Scientist: How does a binder grip a surface where aromatic rings, which favor burial, sit among charged groups that need water or a partner? Our target is a DUF1653 domain-containing protein from Bacillota.

Target sequence: MERTVVNNAFYRHFKGGIYKVLFCAQRAEDESIVVVYEPQYAKGTYWTRDLEEFLSEVDHEKYPNISQKYRFEKI

Starting minibinder: SIIEELKKAYEARDYKKFSKIFQKLQEARKAVNPEAFNDGDDDDDSSSSSSSSLSSEALEMKSALKKFTEEEWIKVIIMNDELSELQQ

Modelled complex:
Amino acid sequence: MERTVVNNAFYRHFKGGIYKVLFCAQRAEDESIVVVYEPQYAKGTYWTRDLEEFLSEVDHEKYPNISQKYRFEKI
Amino acid sequence: SIIEELKKAYEARDYKKFSKIFQKLQEARKAVNPEAFNDGDDDDDSSSSSSSSLSSEALEMKSALKKFTEEEWIKVIIMNDELSELQQ
């Protein structure tokens, strides 16, 4: 069972920011998959992160008070 | 209330009015929780929030933020996204 992102869906970052995932794309240099997303506090800007990083879990040793399991969770 | 003003602006599809209020709420949220305005792990020293020299409007918005549930705030974000898409 593999996790993936849902296009055009909103995600909550564990620090409280809300982001809209648009779609995945491939980096031309190595064809790695990136998530293209838009911070809702800065609409009109688009960020990328590797898909595996976007789907990764919160580091609870660094953030022991964070209850959210994944760094981004779908709303 | 601020929630009622946002709702009226949304129903009228008045993005200019909606986004003005929305931006001020985002400024107040950034003063309370600046970490929410990036998705990075830790480029911060986390020693302080933003300055306490907020405008009087920002202070009113900070007080209004206490009346928002997370569900209400998420709905406001979705409304803003919808209205901004109509502007394009």

Colleague: It needs to match both shape and charge. All structures and binding changes here are predicted, not measured. Replacements are always in the binder, and each variant builds on the best design so far.

Scientist: Which should bind more tightly, the start or a variant with phenylalanine 37 to tyrosine, aspartate 39 to serine and isoleucine 77 to leucine?

Colleague: The start is predicted to. Its loop residue Asp39 nestles among target aromatics, hydrogen-bonds to the target's Tyr37 and pairs with its Arg49. Serine loses these contacts, a likely cause, though three replacements come together.

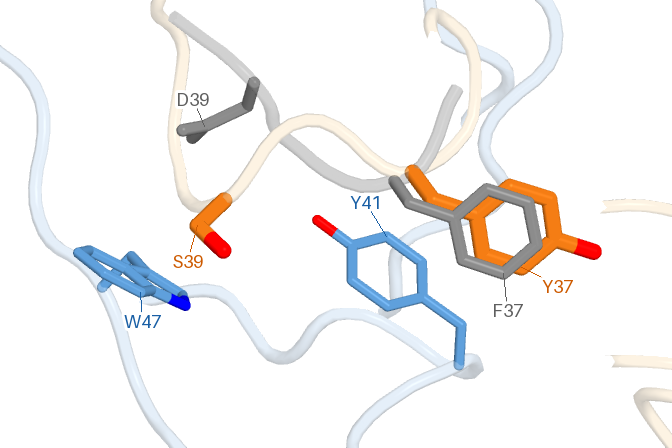
Aspartate 39 to serine and phenylalanine 37 to tyrosine near target Tyr41 and Trp47, with the old binder overlaid on the new pose, old side chains gray, new ones orange and target residues blue. Dashes in these pictures mark polar contacts in a single prediction; only those that persist from model to model count as bonds in the text.

Scientist: Will binding be weaker after glutamate 35 to methionine, phenylalanine 37 to serine and aspartate 81 to glutamate?

Colleague: Yes, predicted binding is far weaker. The original residues touch target Lys15, Tyr41 and Lys20, among others, but the variant has no reliable pose to explain the loss.

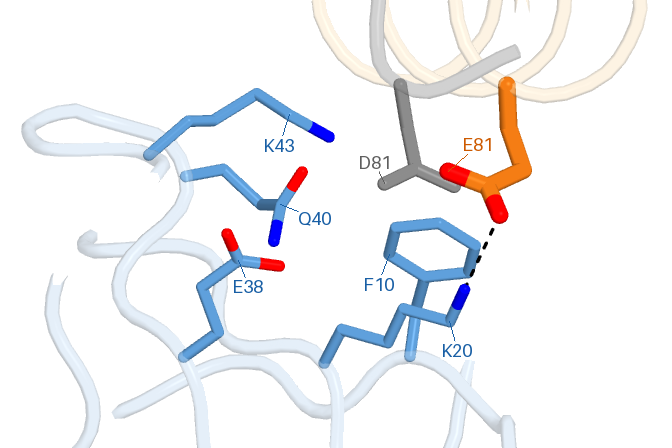
Aspartate 81 to glutamate near target Lys20 and Lys43.

Scientist: Would I regret ordering aspartate 41 to leucine with aspartate 42 to arginine?

Colleague: Not really; predicted binding is about the same. Loop residue 41 loses its salt bridge to target Arg71, but the binder's Asp43 takes over, perhaps compensating. We keep the start.

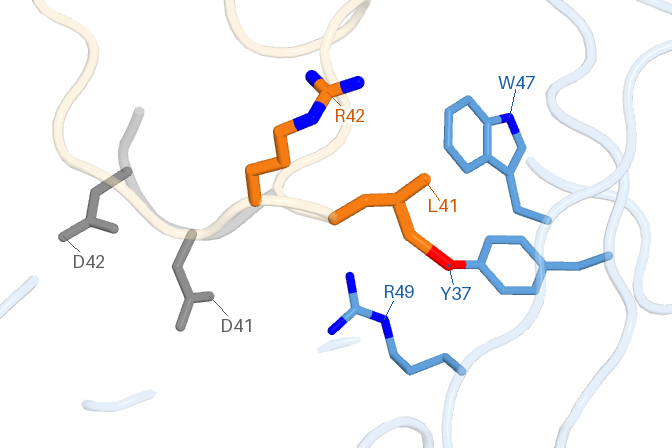
Aspartate 41 to leucine and aspartate 42 to arginine, overlaid near target Arg49.

Scientist: Is glutamate 4 to alanine, serine 84 to tyrosine and glutamate 85 to aspartate a downgrade?

Colleague: No, a predicted upgrade, and all three carry forward. In helix 4, Tyr84 may offer target Lys43 more packing surface than serine, while Asp85 retains the salt bridge to target Lys20. Position 4 makes no lasting contact.

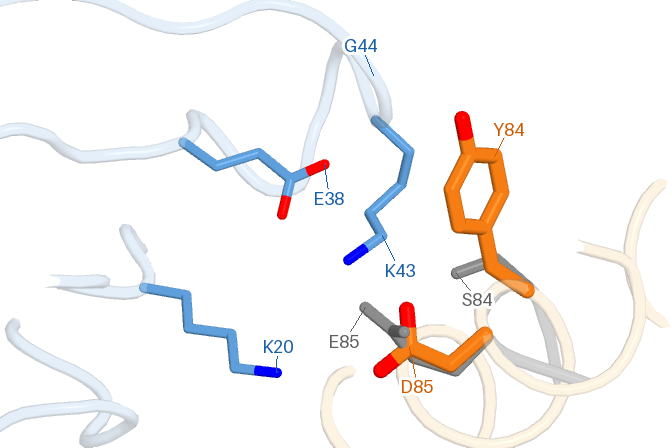
Serine 84 to tyrosine and glutamate 85 to aspartate near target Lys20 and Lys43.

Scientist: Would you expect aspartate 42 to asparagine and tyrosine 84 to serine to loosen the hold?

Colleague: Yes, the modelled hold loosens. Asp42, which now pairs with target Arg71, loses its charge, and Ser84 only grazes target Lys43. Either could matter.

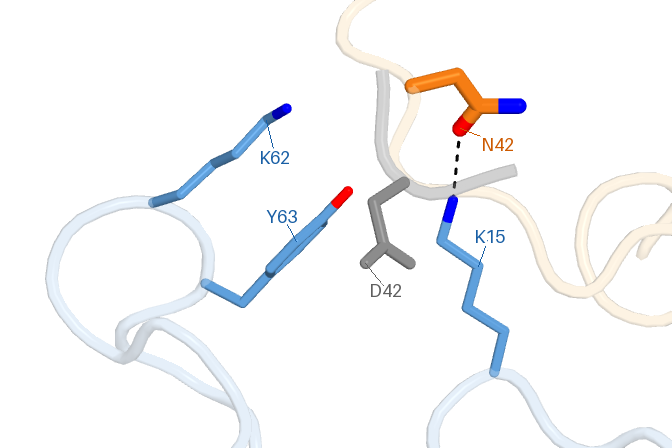
Aspartate 42 to asparagine, overlaid near target Lys15 and Tyr63.

Scientist: How does glutamate 70 to aspartate, isoleucine 78 to leucine and aspartate 81 to glutamate compare with the best design so far?

Colleague: It is predicted to bind far less tightly. Glu81 keeps its salt bridges but leaves target Phe10, and the binder's Asp85 loses target Lys20. Conserving charge along helix 4 apparently doesn't conserve fit.

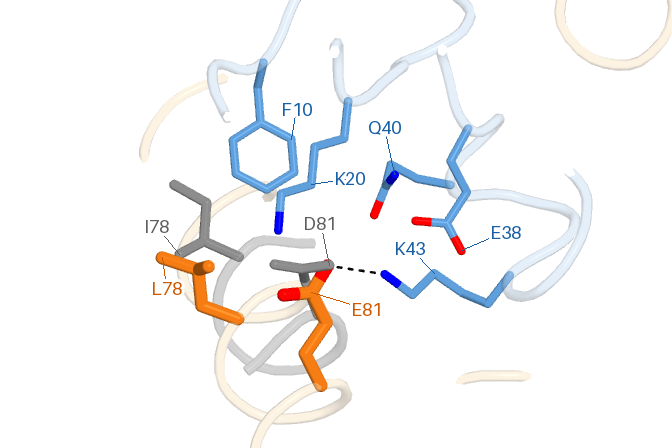
Aspartate 81 to glutamate and isoleucine 78 to leucine near target Phe10 and Lys20.

Scientist: Will the target be held less tightly after aspartate 44 to glutamate and isoleucine 77 to valine?

Colleague: No, more tightly in the prediction, so both stay. The smaller Val77 still rests against target Ile18 and Gln40 but leaves target Phe10, while loop position 44 has no stable partner. The contacts don't explain the gain.

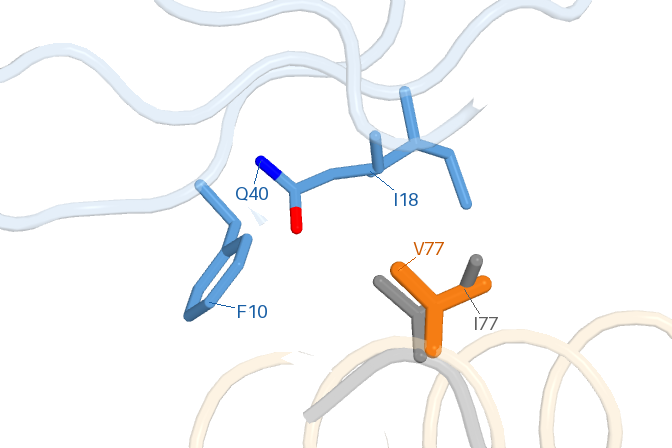
Isoleucine 77 to valine near target Phe10, Ile18 and Gln40.

Scientist: Would I regret asparagine 33 to proline with isoleucine 74 to leucine?

Colleague: Probably; computed binding gets much worse. Proline cannot supply Asn33's hydrogen bond to the backbone of target Lys15, and may distort the loop. The pose shifts, although Leu74 still meets target Ile75.

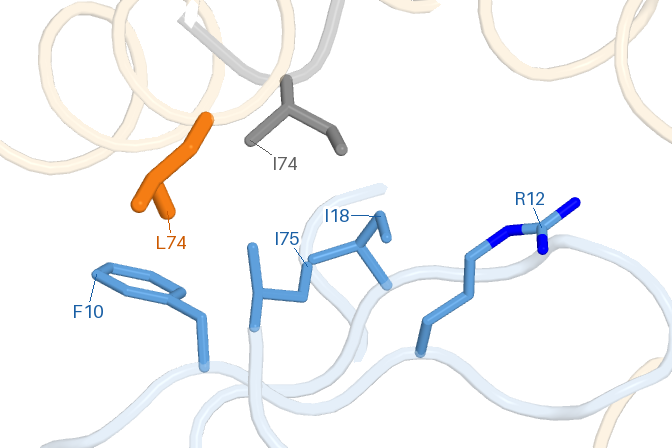
Isoleucine 74 to leucine near target Phe10 and Ile75.

Scientist: Should aspartate 81 to tyrosine with aspartate 85 to tyrosine count as a downgrade?

Colleague: Yes, a large predicted one. The rings pack and form hydrogen bonds, but the salt bridges to target Lys20 and Lys43 disappear. Added bulk, lost charge or both may be responsible.

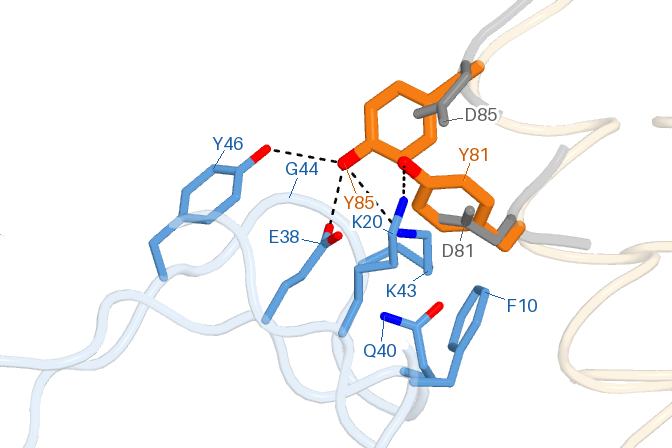
Aspartates 81 and 85 to tyrosine near target Lys20, Glu38 and Lys43.

Scientist: Would glutamine 26 to serine and aspartate 43 to asparagine loosen the grip?

Colleague: Yes, it is expected to loosen. In helix 2, serine seems too short to keep Gln26's contact with target Tyr41. Position 43 only brushes target Lys62 either way.

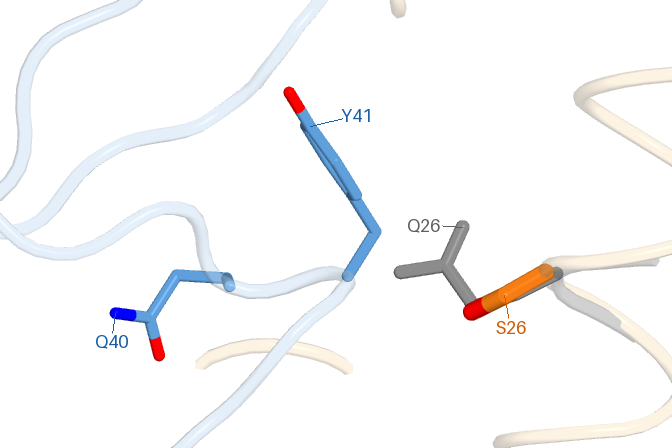
Glutamine 26 to serine near target Gln40 and Tyr41.

Scientist: Which binds more tightly, the best design so far or glutamine 26 to phenylalanine with aspartate 85 to proline?

Colleague: The existing design, by a wide predicted margin. Phe26 still touches target Tyr41, but Pro85 gives up the salt bridge to target Lys20 and may disrupt its helix.

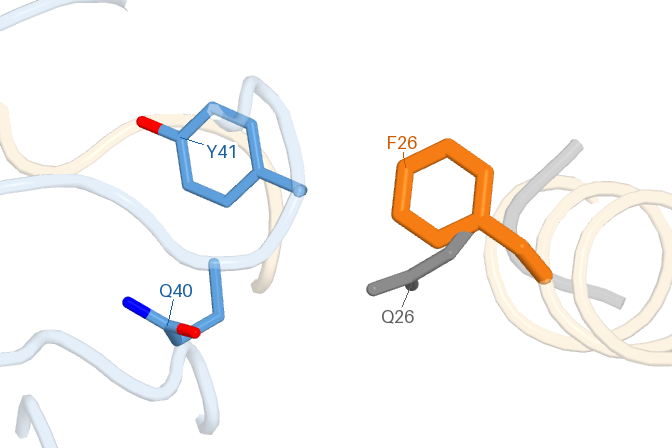
Glutamine 26 to phenylalanine near target Gln40 and Tyr41.

Scientist: Will binding weaken after phenylalanine 37 to isoleucine, glutamate 44 to lysine and tyrosine 84 to phenylalanine?

Colleague: Yes, it is predicted to. Packing against target Tyr41 and Lys43 survives, though the binder's Asp39 loses a backbone hydrogen bond to target Arg49 while gaining others. No clear cause emerges.

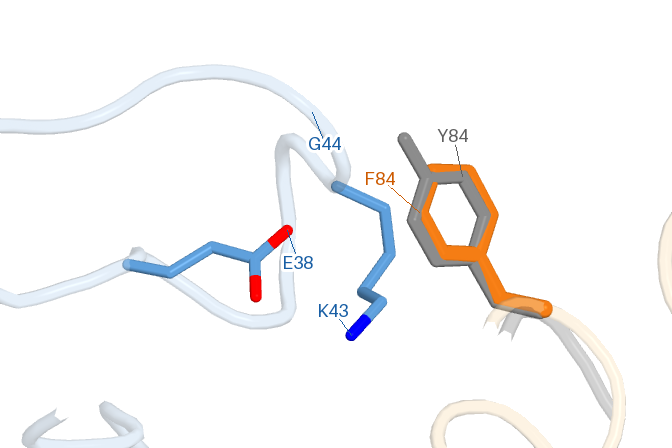
Tyrosine 84 to phenylalanine near target Lys43 and Gly44.

Scientist: Would I regret ordering phenylalanine 37 to leucine, aspartate 43 to asparagine and isoleucine 74 to leucine?

Colleague: Probably; predicted binding falls sharply. The leucines still meet target Tyr41 and Ile75, so contacts explain little. Leu74 recurs in a large loss, but again with other replacements.

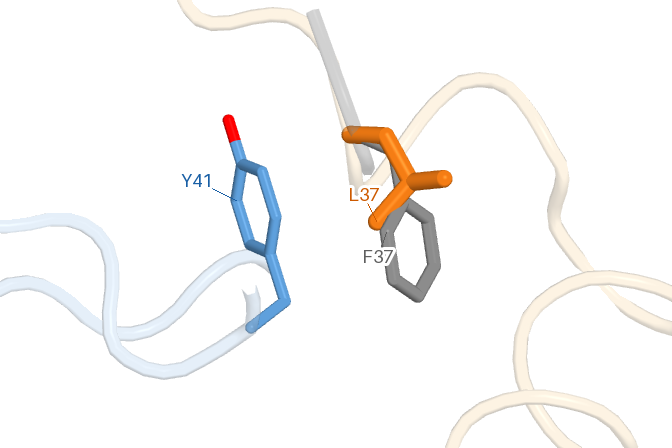
Phenylalanine 37 to leucine beside target Tyr41.

Scientist: Is glutamine 26 to aspartate with aspartate 41 to glutamine a step down?

Colleague: Yes, in the prediction. Asp26 still touches target Tyr41, and Gln41 removes a charge near target Glu53, which ought to help. The contacts leave this loss unexplained.

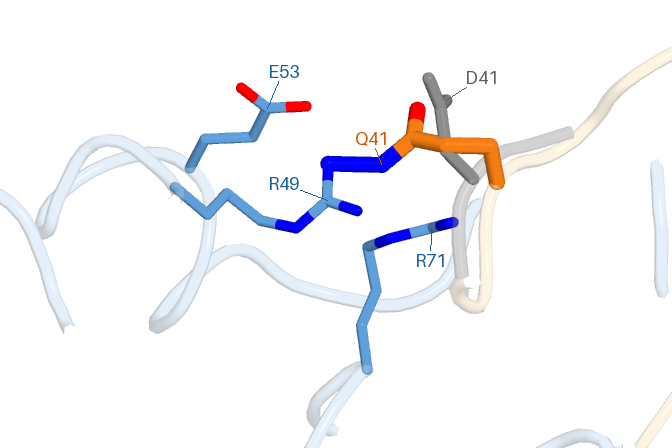
Aspartate 41 to glutamine near target Arg49, Glu53 and Arg71.

Scientist: Would you expect phenylalanine 22 to alanine and arginine 29 to lysine to loosen the hold?

Colleague: Yes, the computed hold loosens. These helix 2 positions lose faint contacts with target Gln40 and Gly16. Removing the ring might also disturb the binder's own packing.

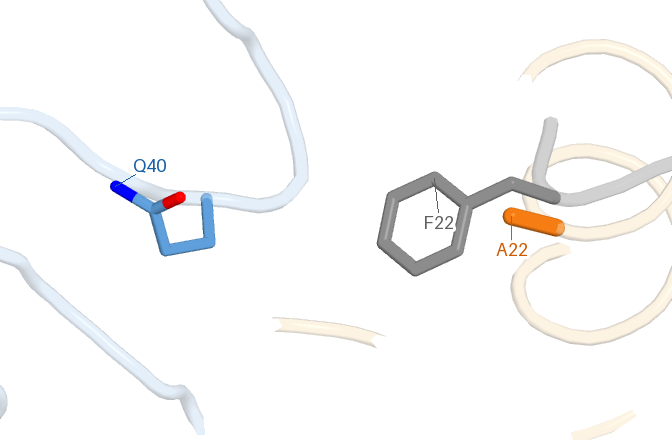
Phenylalanine 22 to alanine near target Gln40.

Scientist: Compare glutamate 35 to glycine plus aspartate 81 to serine with the best design so far. Which binds more tightly?

Colleague: The variant is predicted to, and both replacements carry forward. Ser81 trades salt bridges for hydrogen bonds to target Gln40 and Lys43, plausibly easing repulsion from target Glu38. Gly35 largely releases target Lys15, which now bonds to the binder's Asn38. Either change could help.

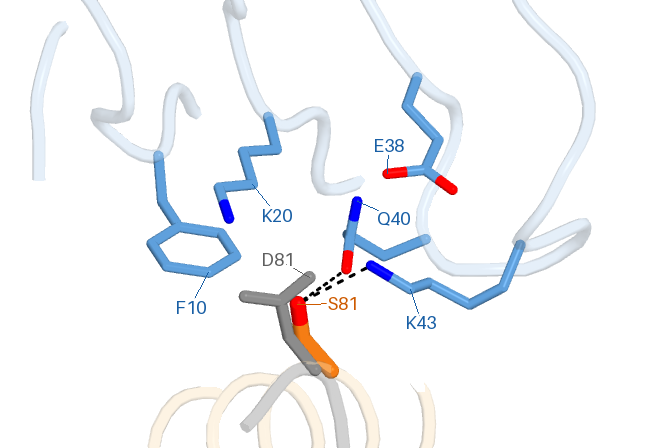
Aspartate 81 to serine near target Glu38, Gln40 and Lys43.

Scientist: Will binding be less tight after arginine 29 to methionine, aspartate 39 to asparagine and isoleucine 78 to leucine?

Colleague: Yes, as modelled. Neutral Asn39 loses the salt bridge to target Arg49 and most of the aromatic packing, again suggesting that aspartate suits this pocket. Met29 also drops a hydrogen bond to target Gly16, while Leu78 still touches target Phe10.

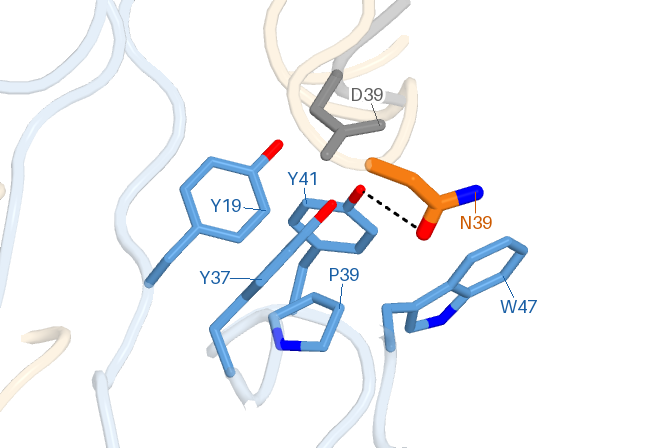
Aspartate 39 to asparagine, overlaid near target Tyr37, Tyr41 and Trp47.

Scientist: Is glycine 40 to aspartate with glutamate 70 to asparagine something I'd regret?

Colleague: Not really; expected binding is essentially unchanged, and neither is kept. The loop gains a salt bridge to target Arg49 as helix 4 loses one to target Arg12, so the effects may cancel.

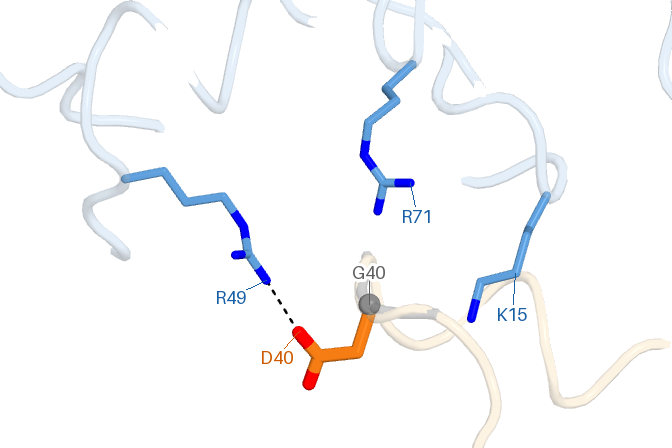
Glycine 40 to aspartate near target Lys15, Arg49 and Arg71.

Scientist: Is asparagine 38 to alanine, aspartate 39 to lysine and glycine 40 to proline a downgrade?

Colleague: Yes, a large predicted downgrade. Ala38 loses its predecessor's hydrogen bonds, and Pro40 takes Asp39's place among the target aromatics without pairing with target Arg49. Lysine probably suits that positive neighborhood poorly.

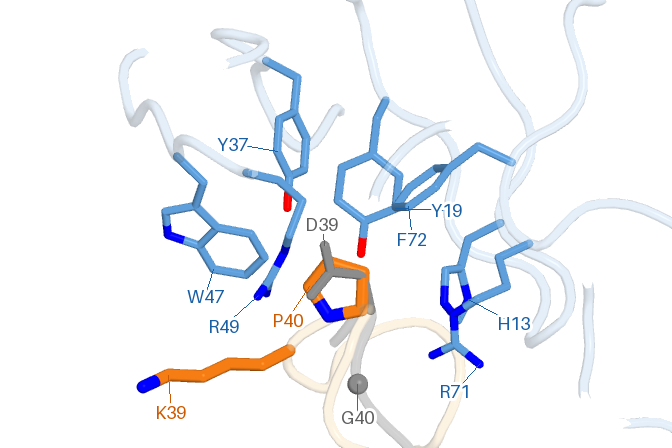
Glycine 40 to proline and aspartate 39 to lysine near target His13, Trp47 and Arg49.

Scientist: Which design is best overall?

Colleague: The one carrying Ala4, Gly35, Glu44, Val77, Ser81, Tyr84 and Asp85. It is predicted to bind far better than the start, with a confidently modelled interface.

Final sequence: SIIAELKKAYEARDYKKFSKIFQKLQEARKAVNPGAFNDGDDDEDSSSSSSSSLSSEALEMKSALKKFTEEEWIKVVIMNSELYDLQQ

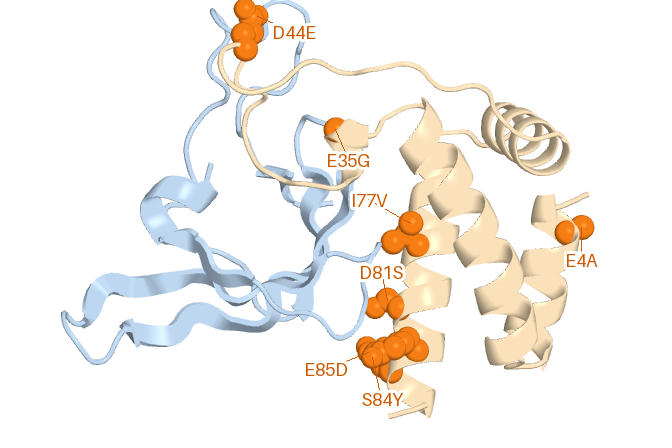
The final complex, with the target pale blue, the binder pale orange and side chains that differ from the start as orange spheres.

Scientist: So what does this target want from a binder?

Colleague: Replacements come in groups, so individual preferences are inferences. The predictions favor a loop that sets Asp39 among the target's His13, Tyr19, Tyr37, Trp47 and Phe72, paired with its Arg49. Around that anchor, the binder's Arg29, Asn33 and Asn38 supply hydrogen bonds, Gln26 and Phe37 cover target Tyr41, and Asp41 and Asp42 meet positive charges.

Along helix 4, they favor branched hydrophobic side chains: Ile74 against target Ile75, Val77 against target Ile18, and Ile78 against target Phe10. Near target Lys20 and Lys43, they favor a small polar residue at 81, tyrosine at 84 and an acid at 85. They disfavor variants that remove the negative charge at 39, enlarge 81, put leucine at 74 or 78, or put proline at 33 or 85.